How a nanobody against a haloarchaeal output domain changes, round by round

The target is the Halobacterial output domain-containing protein from Haloarchaeobius, possibly just one domain of it: MHEDEHTESKATVQRQFDFEGIDPSMAVVQTLAEATEQPPLQVETLFDYIDPDALDTLLRSSGHGDFEPVTSVVFSIEERTVTVGCDGFVVVAGP

The binder is a nanobody of 118 residues, and it begins as: QVQLVEYGGGSVQAGGYLRLSCVASGSNFSNIAMGWYRQAPGKERELVASILGDYTYPYADSVKGRFTISRDNAKNTVYLQMNSLKPEDTAVYYCAAADLRYRSTIYWGQGTQVTVSS

Co-folded model of the target and the binder:
Amino acid sequence: MHEDEHTESKATVQRQFDFEGIDPSMAVVQTLAEATEQPPLQVETLFDYIDPDALDTLLRSSGHGDFEPVTSVVFSIEERTVTVGCDGFVVVAGP
Amino acid sequence: QVQLVEYGGGSVQAGGYLRLSCVASGSNFSNIAMGWYRQAPGKERELVASILGDYTYPYADSVKGRFTISRDNAKNTVYLQMNSLKPEDTAVYYCAAADLRYRSTIYWGQGTQVTVSS
């Protein structure tokens, strides 16, 4: 029963993006706004938790990098866990 | 730096419709959150709708089903389609924008008056 999740379980939001059309950092902000149910104009600034340029660079390295070990980045924003995959998958879990 | 100019306000009878637009100038429009607030006389400014990428925050209950926010990145413009207007929709409507990936300042337009007569 998922209809009363706002009280008993932590909301998990997942989205699929095309990183050719949107930066990974922007995809995170968009997914976080949905997960927190906050207006986008009132959501916390991503830079306070992770460097958006660094995140974008790591997840866009597949085209010309000589390494391929980075398939996802996982980090925390307060009590939430954010997972961003190089395939465009973004998950925000918790609290 | 982002500058916002609202268009499309005016007077209309109840049941009518208006389409507001907000033209953004400056930098990087596609990477910013945008939205519409309104302020009726004697009331606090309230969020009506906002959009970031393809995500629209749920509308204020009072406008749900009647108002639709959308954006056209090619024209650097965000729209608010307002249908089935009611006298209680009378307010100054403000466009707002911010880039939430970095330290953000909320930029505000000058406001456009919407008046709905019964």

Everything below, structures and outcomes alike, is computed, not measured: a model predicts each complex, and its own score for the interface stands in for binding.

The site on the target has two characters. Its helices offer a greasy surface, with M26, V29, A33, P40 and L41 at its heart and S25 and Q30 adding polar groups. Beside it lies an acidic stretch, with D23, D48, D53 and D56 near F47 and P52. R15 and F17 sit on neighbouring strands. In the starting model, the binder's CDR2 lies mostly over the helices, through L52, D54, Y55 and Y57. Its CDR3 reaches both regions: L100 packs against V29 and P40, while R101 and R103 form salt bridges with D23 and D48. In each round, replacements are made in the current lead, the best-scoring design so far, and the result is compared with that lead.

1. Round 1 makes two CDR3 replacements, A97P/Y102R, and the design scores below the starting one, which remains the current lead. Before the change, A97 has only slight contact with the target's L41, while Y102 packs on P52, hydrogen-bonds to D53 and makes a backbone hydrogen bond to T45. Afterwards the model cannot place either new residue with confidence. Proline's rigidity may disturb the loop, but the pair cannot be separated.

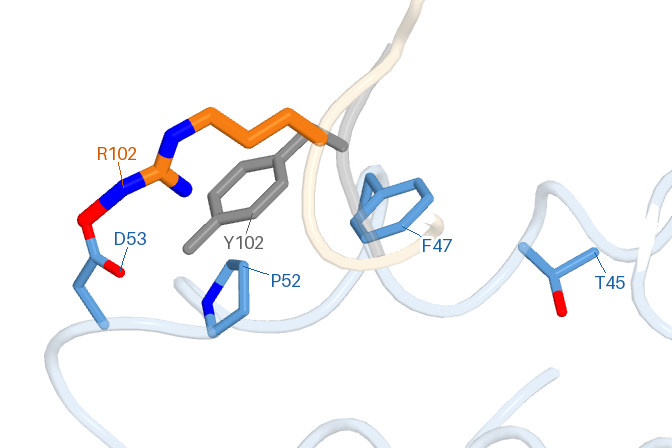
Close-up of Y102R, with the old side chain in gray, the new one in orange and target residues T45, F47, P52 and D53 in blue. In every panel, a dashed line is a polar contact in that particular model; the text goes by what most predictions agree on, which may be fewer bonds.

2. Round 2 tests Y102F, again in CDR3, and it scores level with the current lead, which stays in place. The phenylalanine packs on the target's F47, P52 and D53, but the hydrogen bonds to T45 and D53 are gone. Elsewhere, the binder's R101 gains a salt bridge with D56. The likely reading is that the aromatic ring matters more here than the hydroxyl.

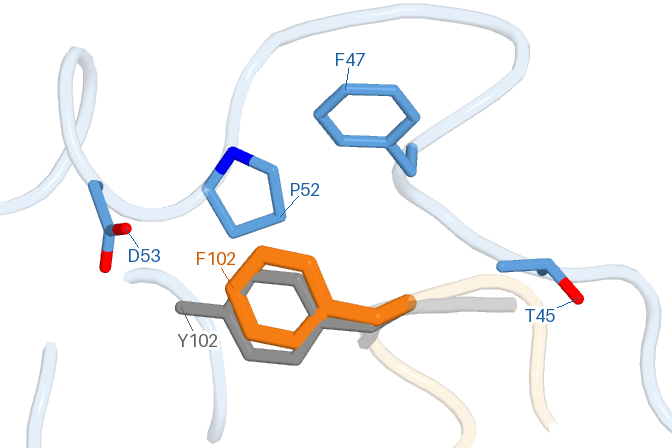
Close-up of Y102F with target residues T45, F47, P52 and D53.

3. Round 3 pairs a CDR2 replacement with one in CDR3, Y57Q/A96F, and scores above the current lead, so both are carried forward. Y57 had packed along the target's E37 to P40 and hydrogen-bonded to the backbone of E37; Q57 holds no steady contact. A96 had hardly met L41, whereas F96 packs on both P40 and L41. R101 also gains a salt bridge with D56. A large aromatic side chain plausibly suits the greasy P40 and L41, though the two changes were never scored apart.

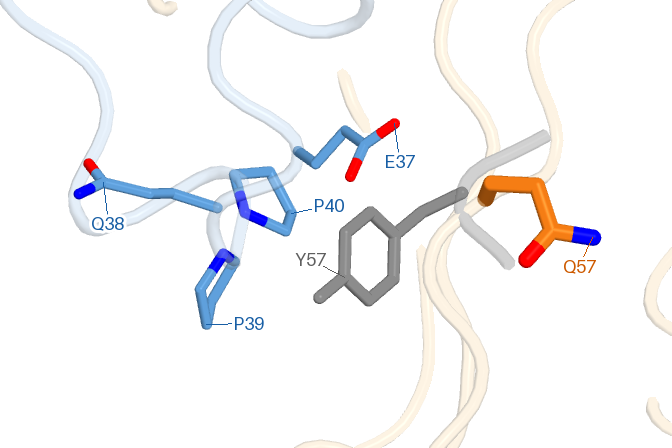
Close-up of Y57Q with target residues E37, Q38, P39 and P40.

4. Round 4 is a single CDR3 replacement, R101F, and it scores far below the current lead, which is kept. The phenylalanine still packs on the target's S25, M26, V29 and P52, and the backbone pairing with F47 survives. What disappears is the arginine's hydrogen bond to S25 and its salt bridge with D56; the binder's D54 also loses its contacts with R15 and Q30. Packing alone apparently cannot replace a positive charge beside these acids.

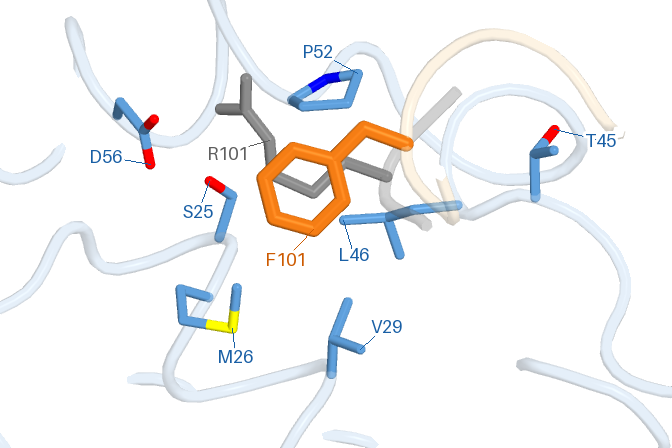
Close-up of R101F with target residues S25, M26, V29, T45, L46, P52 and D56.

5. Round 5 combines three replacements, G53D in CDR2 and F96Y/L100T in CDR3, and scores below the current lead, so none is kept. D53 makes only slight contact with the target's I22 and Q30, much as G53 did with M26 and Q30. Y96 keeps L41 but loses P40, and T100 keeps P40 but loses V29. D54 again drops its contacts with R15 and Q30. Threonine's smaller, more polar side chain may cover the greasy surface less well, but the blame cannot be divided among the three.

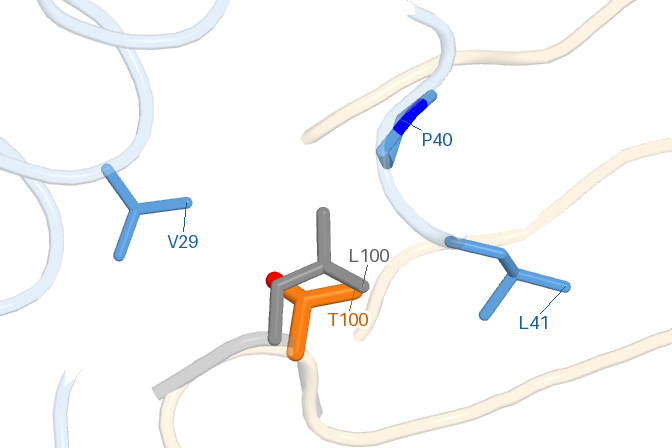
Close-up of L100T with target residues V29, P40 and L41.

6. Round 6 returns to CDR3 with Y102N, which scores below the current lead and is dropped. In that lead, Y102 packs on the target's F47 and P52 and hydrogen-bonds to D53. N102 offers only a faint touch on F47. The binder's L47 also loses P40, and R101 loses V29. Asparagine is small and has no ring, which probably leaves F47 and P52 poorly covered.

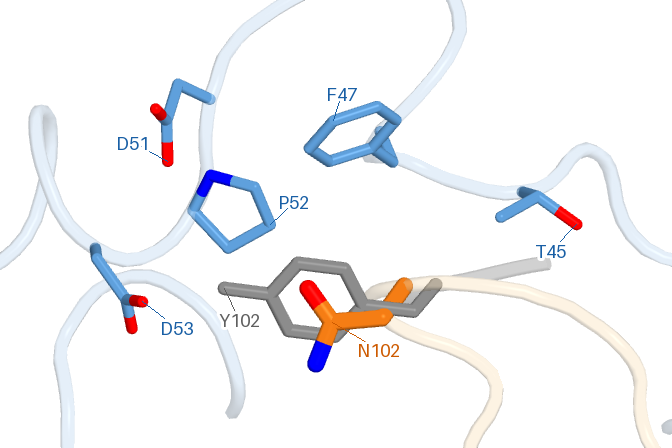
Close-up of Y102N with target residues T45, F47, D51, P52 and D53.

7. Round 7 joins Y55R in CDR2 to R101G in CDR3, and the pair scores far below the current lead, which does not change. Y55 had packed on the target's Q30, A33 and E34; R101 had held S25, M26, V29, P52 and D56, besides pairing with F47 through the backbone. Neither new residue gets a reliable position in the model. Glycine has no side chain with which to reach the acids, a likely part of the loss, but Y55R changes at the same time.

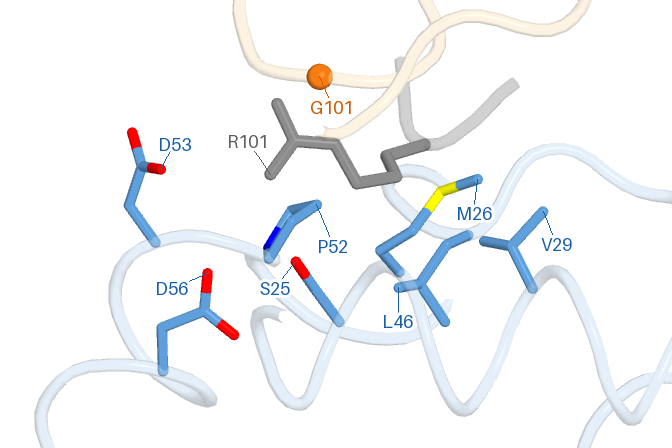
Close-up of R101G, laid onto the earlier design's pose, with target residues S25, M26, V29, L46, P52, D53 and D56.

8. Round 8 makes one CDR2 replacement, Q57F, and scores above the current lead, so F57 joins F96 in the design carried forward. Where Q57 had no steady partner, F57 packs on the target's A33, P39 and P40. Small contacts are given up elsewhere, from P58 to Q38 and from W108 to L41. Since this is a lone change, the gain belongs to it, and a greasy ring against alanine and prolines is the natural explanation.

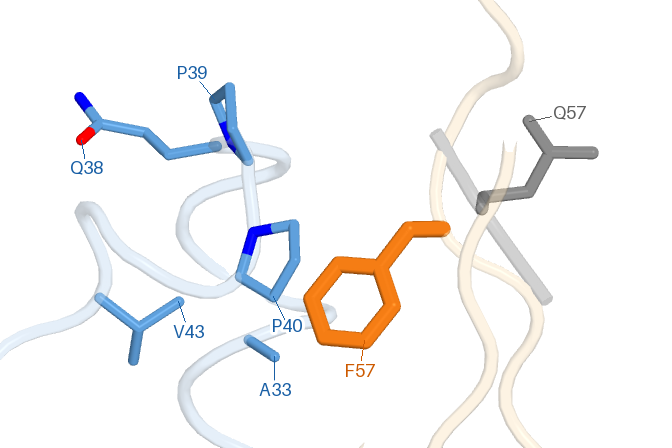
Close-up of Q57F with target residues A33, Q38, P39, P40 and V43.

9. Round 9 tries T56P in CDR2; it scores below the current lead and goes no further. T56 had no steady contact, while P56 makes a backbone hydrogen bond to the target's Q30. The neighbouring Y55 now packs on F17 and I22, and W108 regains L41. Against that, S50 loses P40, and D54 loses both its salt bridge with R15 and its hydrogen bond to Q30. With gains and losses this mixed, the contacts do not settle why the score falls.

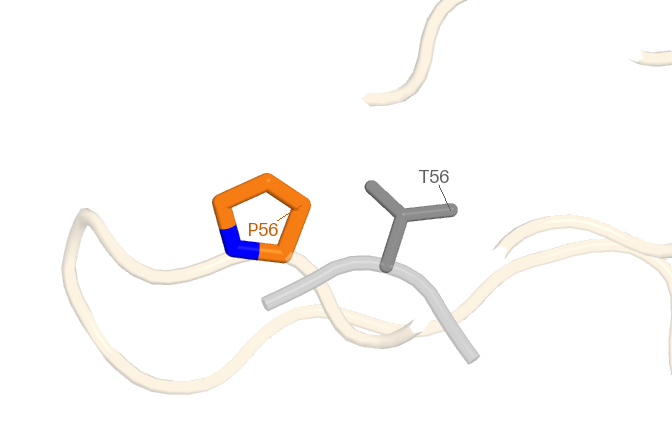
Close-up of T56P, with no target residue close enough to be drawn.

10. Round 10 tests R101S in CDR3, and it scores below the current lead, so R101 stays. The arginine had hydrogen-bonded to the target's S25 and packed on S25, M26, V29, L46 and P52. S101 keeps the backbone pairing with F47 and the packing on P52, but little else. L100 gains a backbone pairing with L46. Serine is probably too short, and it lacks the charge that suits this acidic neighbourhood.

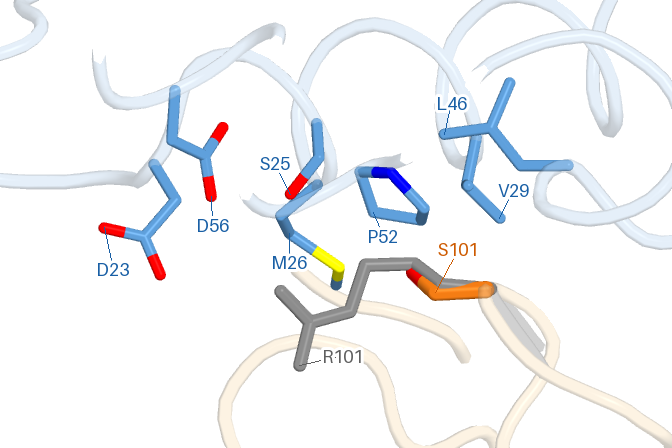
Close-up of R101S with target residues D23, S25, M26, V29, L46, P52 and D56.

11. Round 11 enlarges a CDR3 side chain with L100Y and scores below the current lead, which is retained. Y100 actually gains partners: it keeps V29 and P40, adds V43, hydrogen-bonds to the backbone of P40 and pairs with L46 through its own backbone. Yet the binder's R103 loses its salt bridge with the target's D48, and both L47 and F57 lose P39. The bulkier residue may be accommodated at its neighbours' expense.

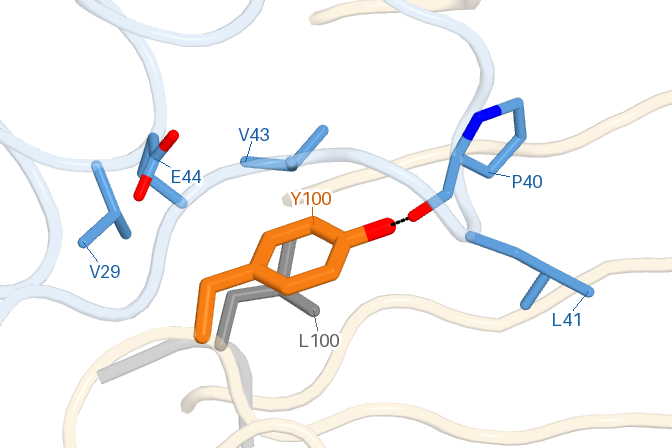
Close-up of L100Y with target residues V29, P40, L41, V43 and E44.

12. Round 12 combines Y55R in CDR2 with R101S/Y102D in CDR3, and it scores far below the current lead, leaving that design untouched. The lead's Y55 packs on the target's A33 and E34, R101 covers S25 through P52, and Y102 packs on F47 and P52. None of the three new residues is placed with confidence. Putting an aspartate among the target's acids invites repulsion, but this round cannot show how much that costs.

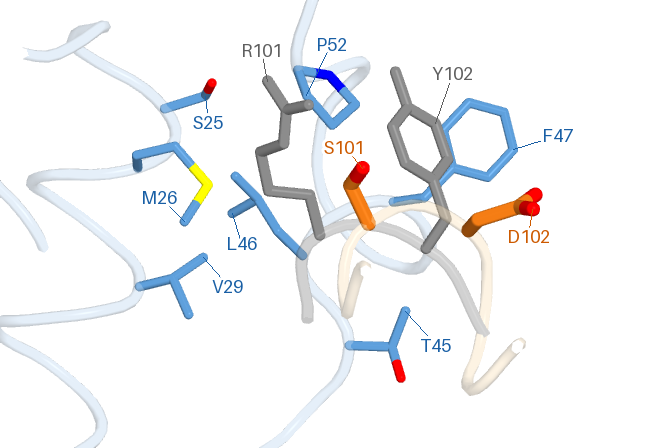
Close-up of R101S and Y102D, laid onto the earlier design's pose, with target residues S25, M26, V29, T45, L46, F47 and P52.

13. Round 13 pairs G53L in CDR2 with R103N in CDR3 and scores below the current lead, so neither is adopted. L53 packs on the target's I22, M26 and Q30, where G53 had only brushed Q30. N103, however, packs on T45 and gives up the salt bridge that R103 makes with D48. Losing that charge pairing could outweigh the new greasy contact, though the two effects are not isolated.

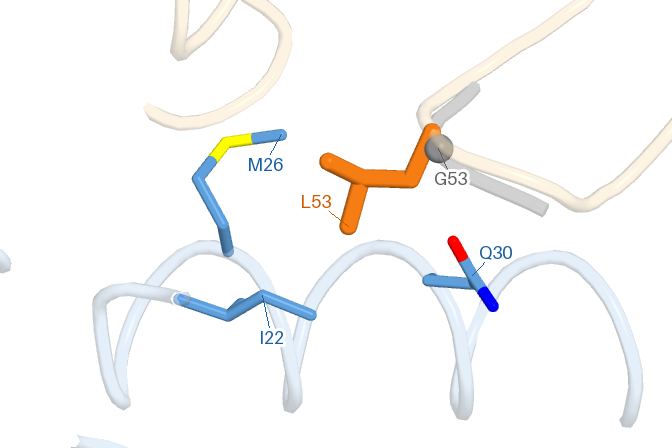
Close-up of G53L with target residues I22, M26 and Q30.

14. Round 14 is L52H, a single CDR2 replacement that scores below the current lead and is set aside. L52 packs on the target's M26, V29 and Q30; H52 retains M26 and V29 but not Q30. The histidine gives up some greasy character without gaining a hydrogen bond in return, which may be why it fares worse.

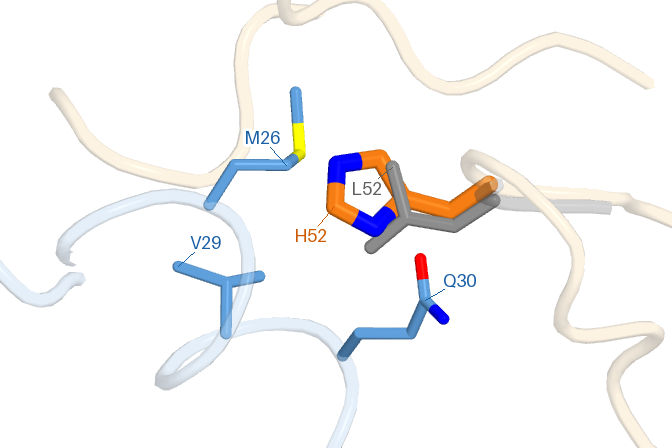
Close-up of L52H with target residues M26, V29 and Q30.

15. Round 15 brings together F57P in CDR2 and Y102H in CDR3, and it scores below the current lead, which carries on. P57 loses F57's packing on the target's A33, P39 and P40. H102 keeps P52 but loses F47. A backbone hydrogen bond from D54 to Q30 and packing of W108 on L41 do not make up the difference. Both positions give up greasy aromatic contact, a plausible shared cause.

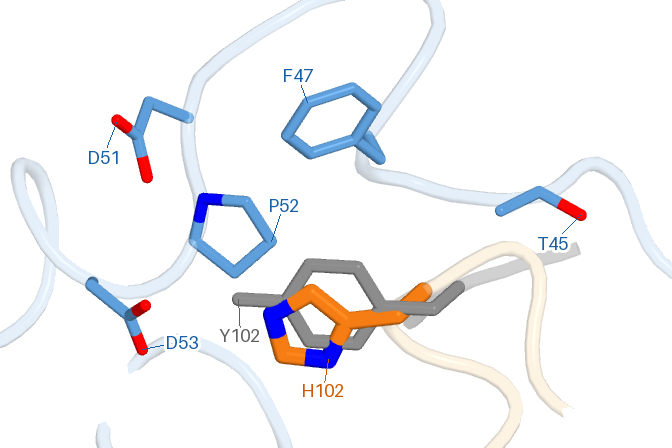
Close-up of Y102H with target residues T45, F47, D51, P52 and D53.

16. Round 16 tests Y55R/R101S, one replacement in CDR2 and one in CDR3, and scores far below the current lead, so both original residues remain. The model finds no dependable position for either new side chain. R101S alone, in this same lead, costs less, so Y55R appears to add damage of its own. Arginine lacks the aromatic ring with which Y55 packs on the target's A33 and E34.

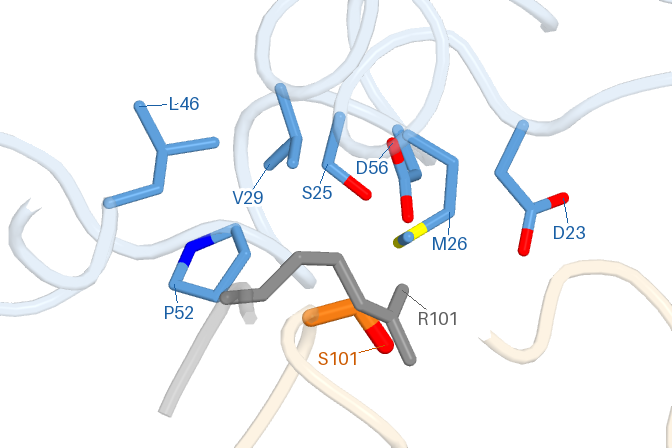
Close-up of R101S with target residues D23, S25, M26, V29, L46, P52 and D56.

17. Round 17 changes three CDR2 positions, L52Q/G53M/T56P, and scores above the current lead, so all three are kept. Q52 packs on the target's M26 and hydrogen-bonds to its backbone and to Q30, replacing L52's packing on M26, V29 and Q30. M53 packs on I22 and M26. P56 makes a backbone hydrogen bond to Q30, as does Y55, which also packs on F17 and I22. The contacts of S50 with P40 and of D54 with R15 and Q30 are lost, just as with T56P alone, so those losses do not decide the outcome. The new contacts of Q52 and M53 probably tip the balance, but their shares are unknown.

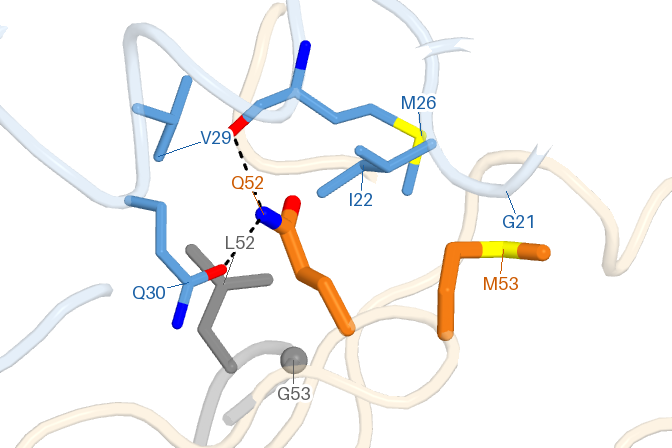
Close-up of L52Q and G53M with target residues G21, I22, M26, V29 and Q30.

This last design is the best of the run, and it scores far above the start. It carries L52Q, G53M, T56P, Y57F and A96F: QVQLVEYGGGSVQAGGYLRLSCVASGSNFSNIAMGWYRQAPGKERELVASIQMDYPFPYADSVKGRFTISRDNAKNTVYLQMNSLKPEDTAVYYCFAADLRYRSTIYWGQGTQVTVSS

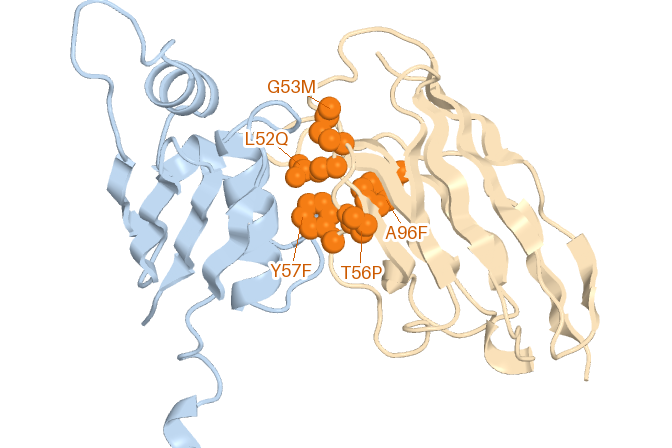
The whole final complex, with the target in pale blue, the binder in pale orange and the side chains that differ from the start as orange spheres.

What does this target want from a binder? The predictions favor, above all, a long, positively charged side chain at 101. In the final model, R101 hydrogen-bonds to the target's S25 and forms salt bridges with D53 and D56, and every replacement tried there scores lower, even a phenylalanine that keeps the packing. R103 probably helps in the same way through D48, although it was only tested alongside another change. Position 102 wants an aromatic ring over F47 and P52: tyrosine and phenylalanine score alike, asparagine falls behind, and histidine, arginine and aspartate appear only in losing combinations.

Over the greasy helices, F57 is the clearest gain, since it was tested alone against glutamine. F96 looks favorable on P40 and L41, but it arrived with a second change. L100 fits between V29 and P40; a larger tyrosine scores lower, and threonine does so in company. Y55 should stay aromatic, as arginine there accompanies the steepest losses. At 52, a side chain must either pack well or, like glutamine, repay the lost packing with hydrogen bonds. M53 and P56 are best seen as partners of Q52, because proline at 56 scores lower by itself. The things to avoid are losing the positive charge at 101, giving up the ring at 102, and judging a replacement by its own new contacts while its neighbours lose theirs.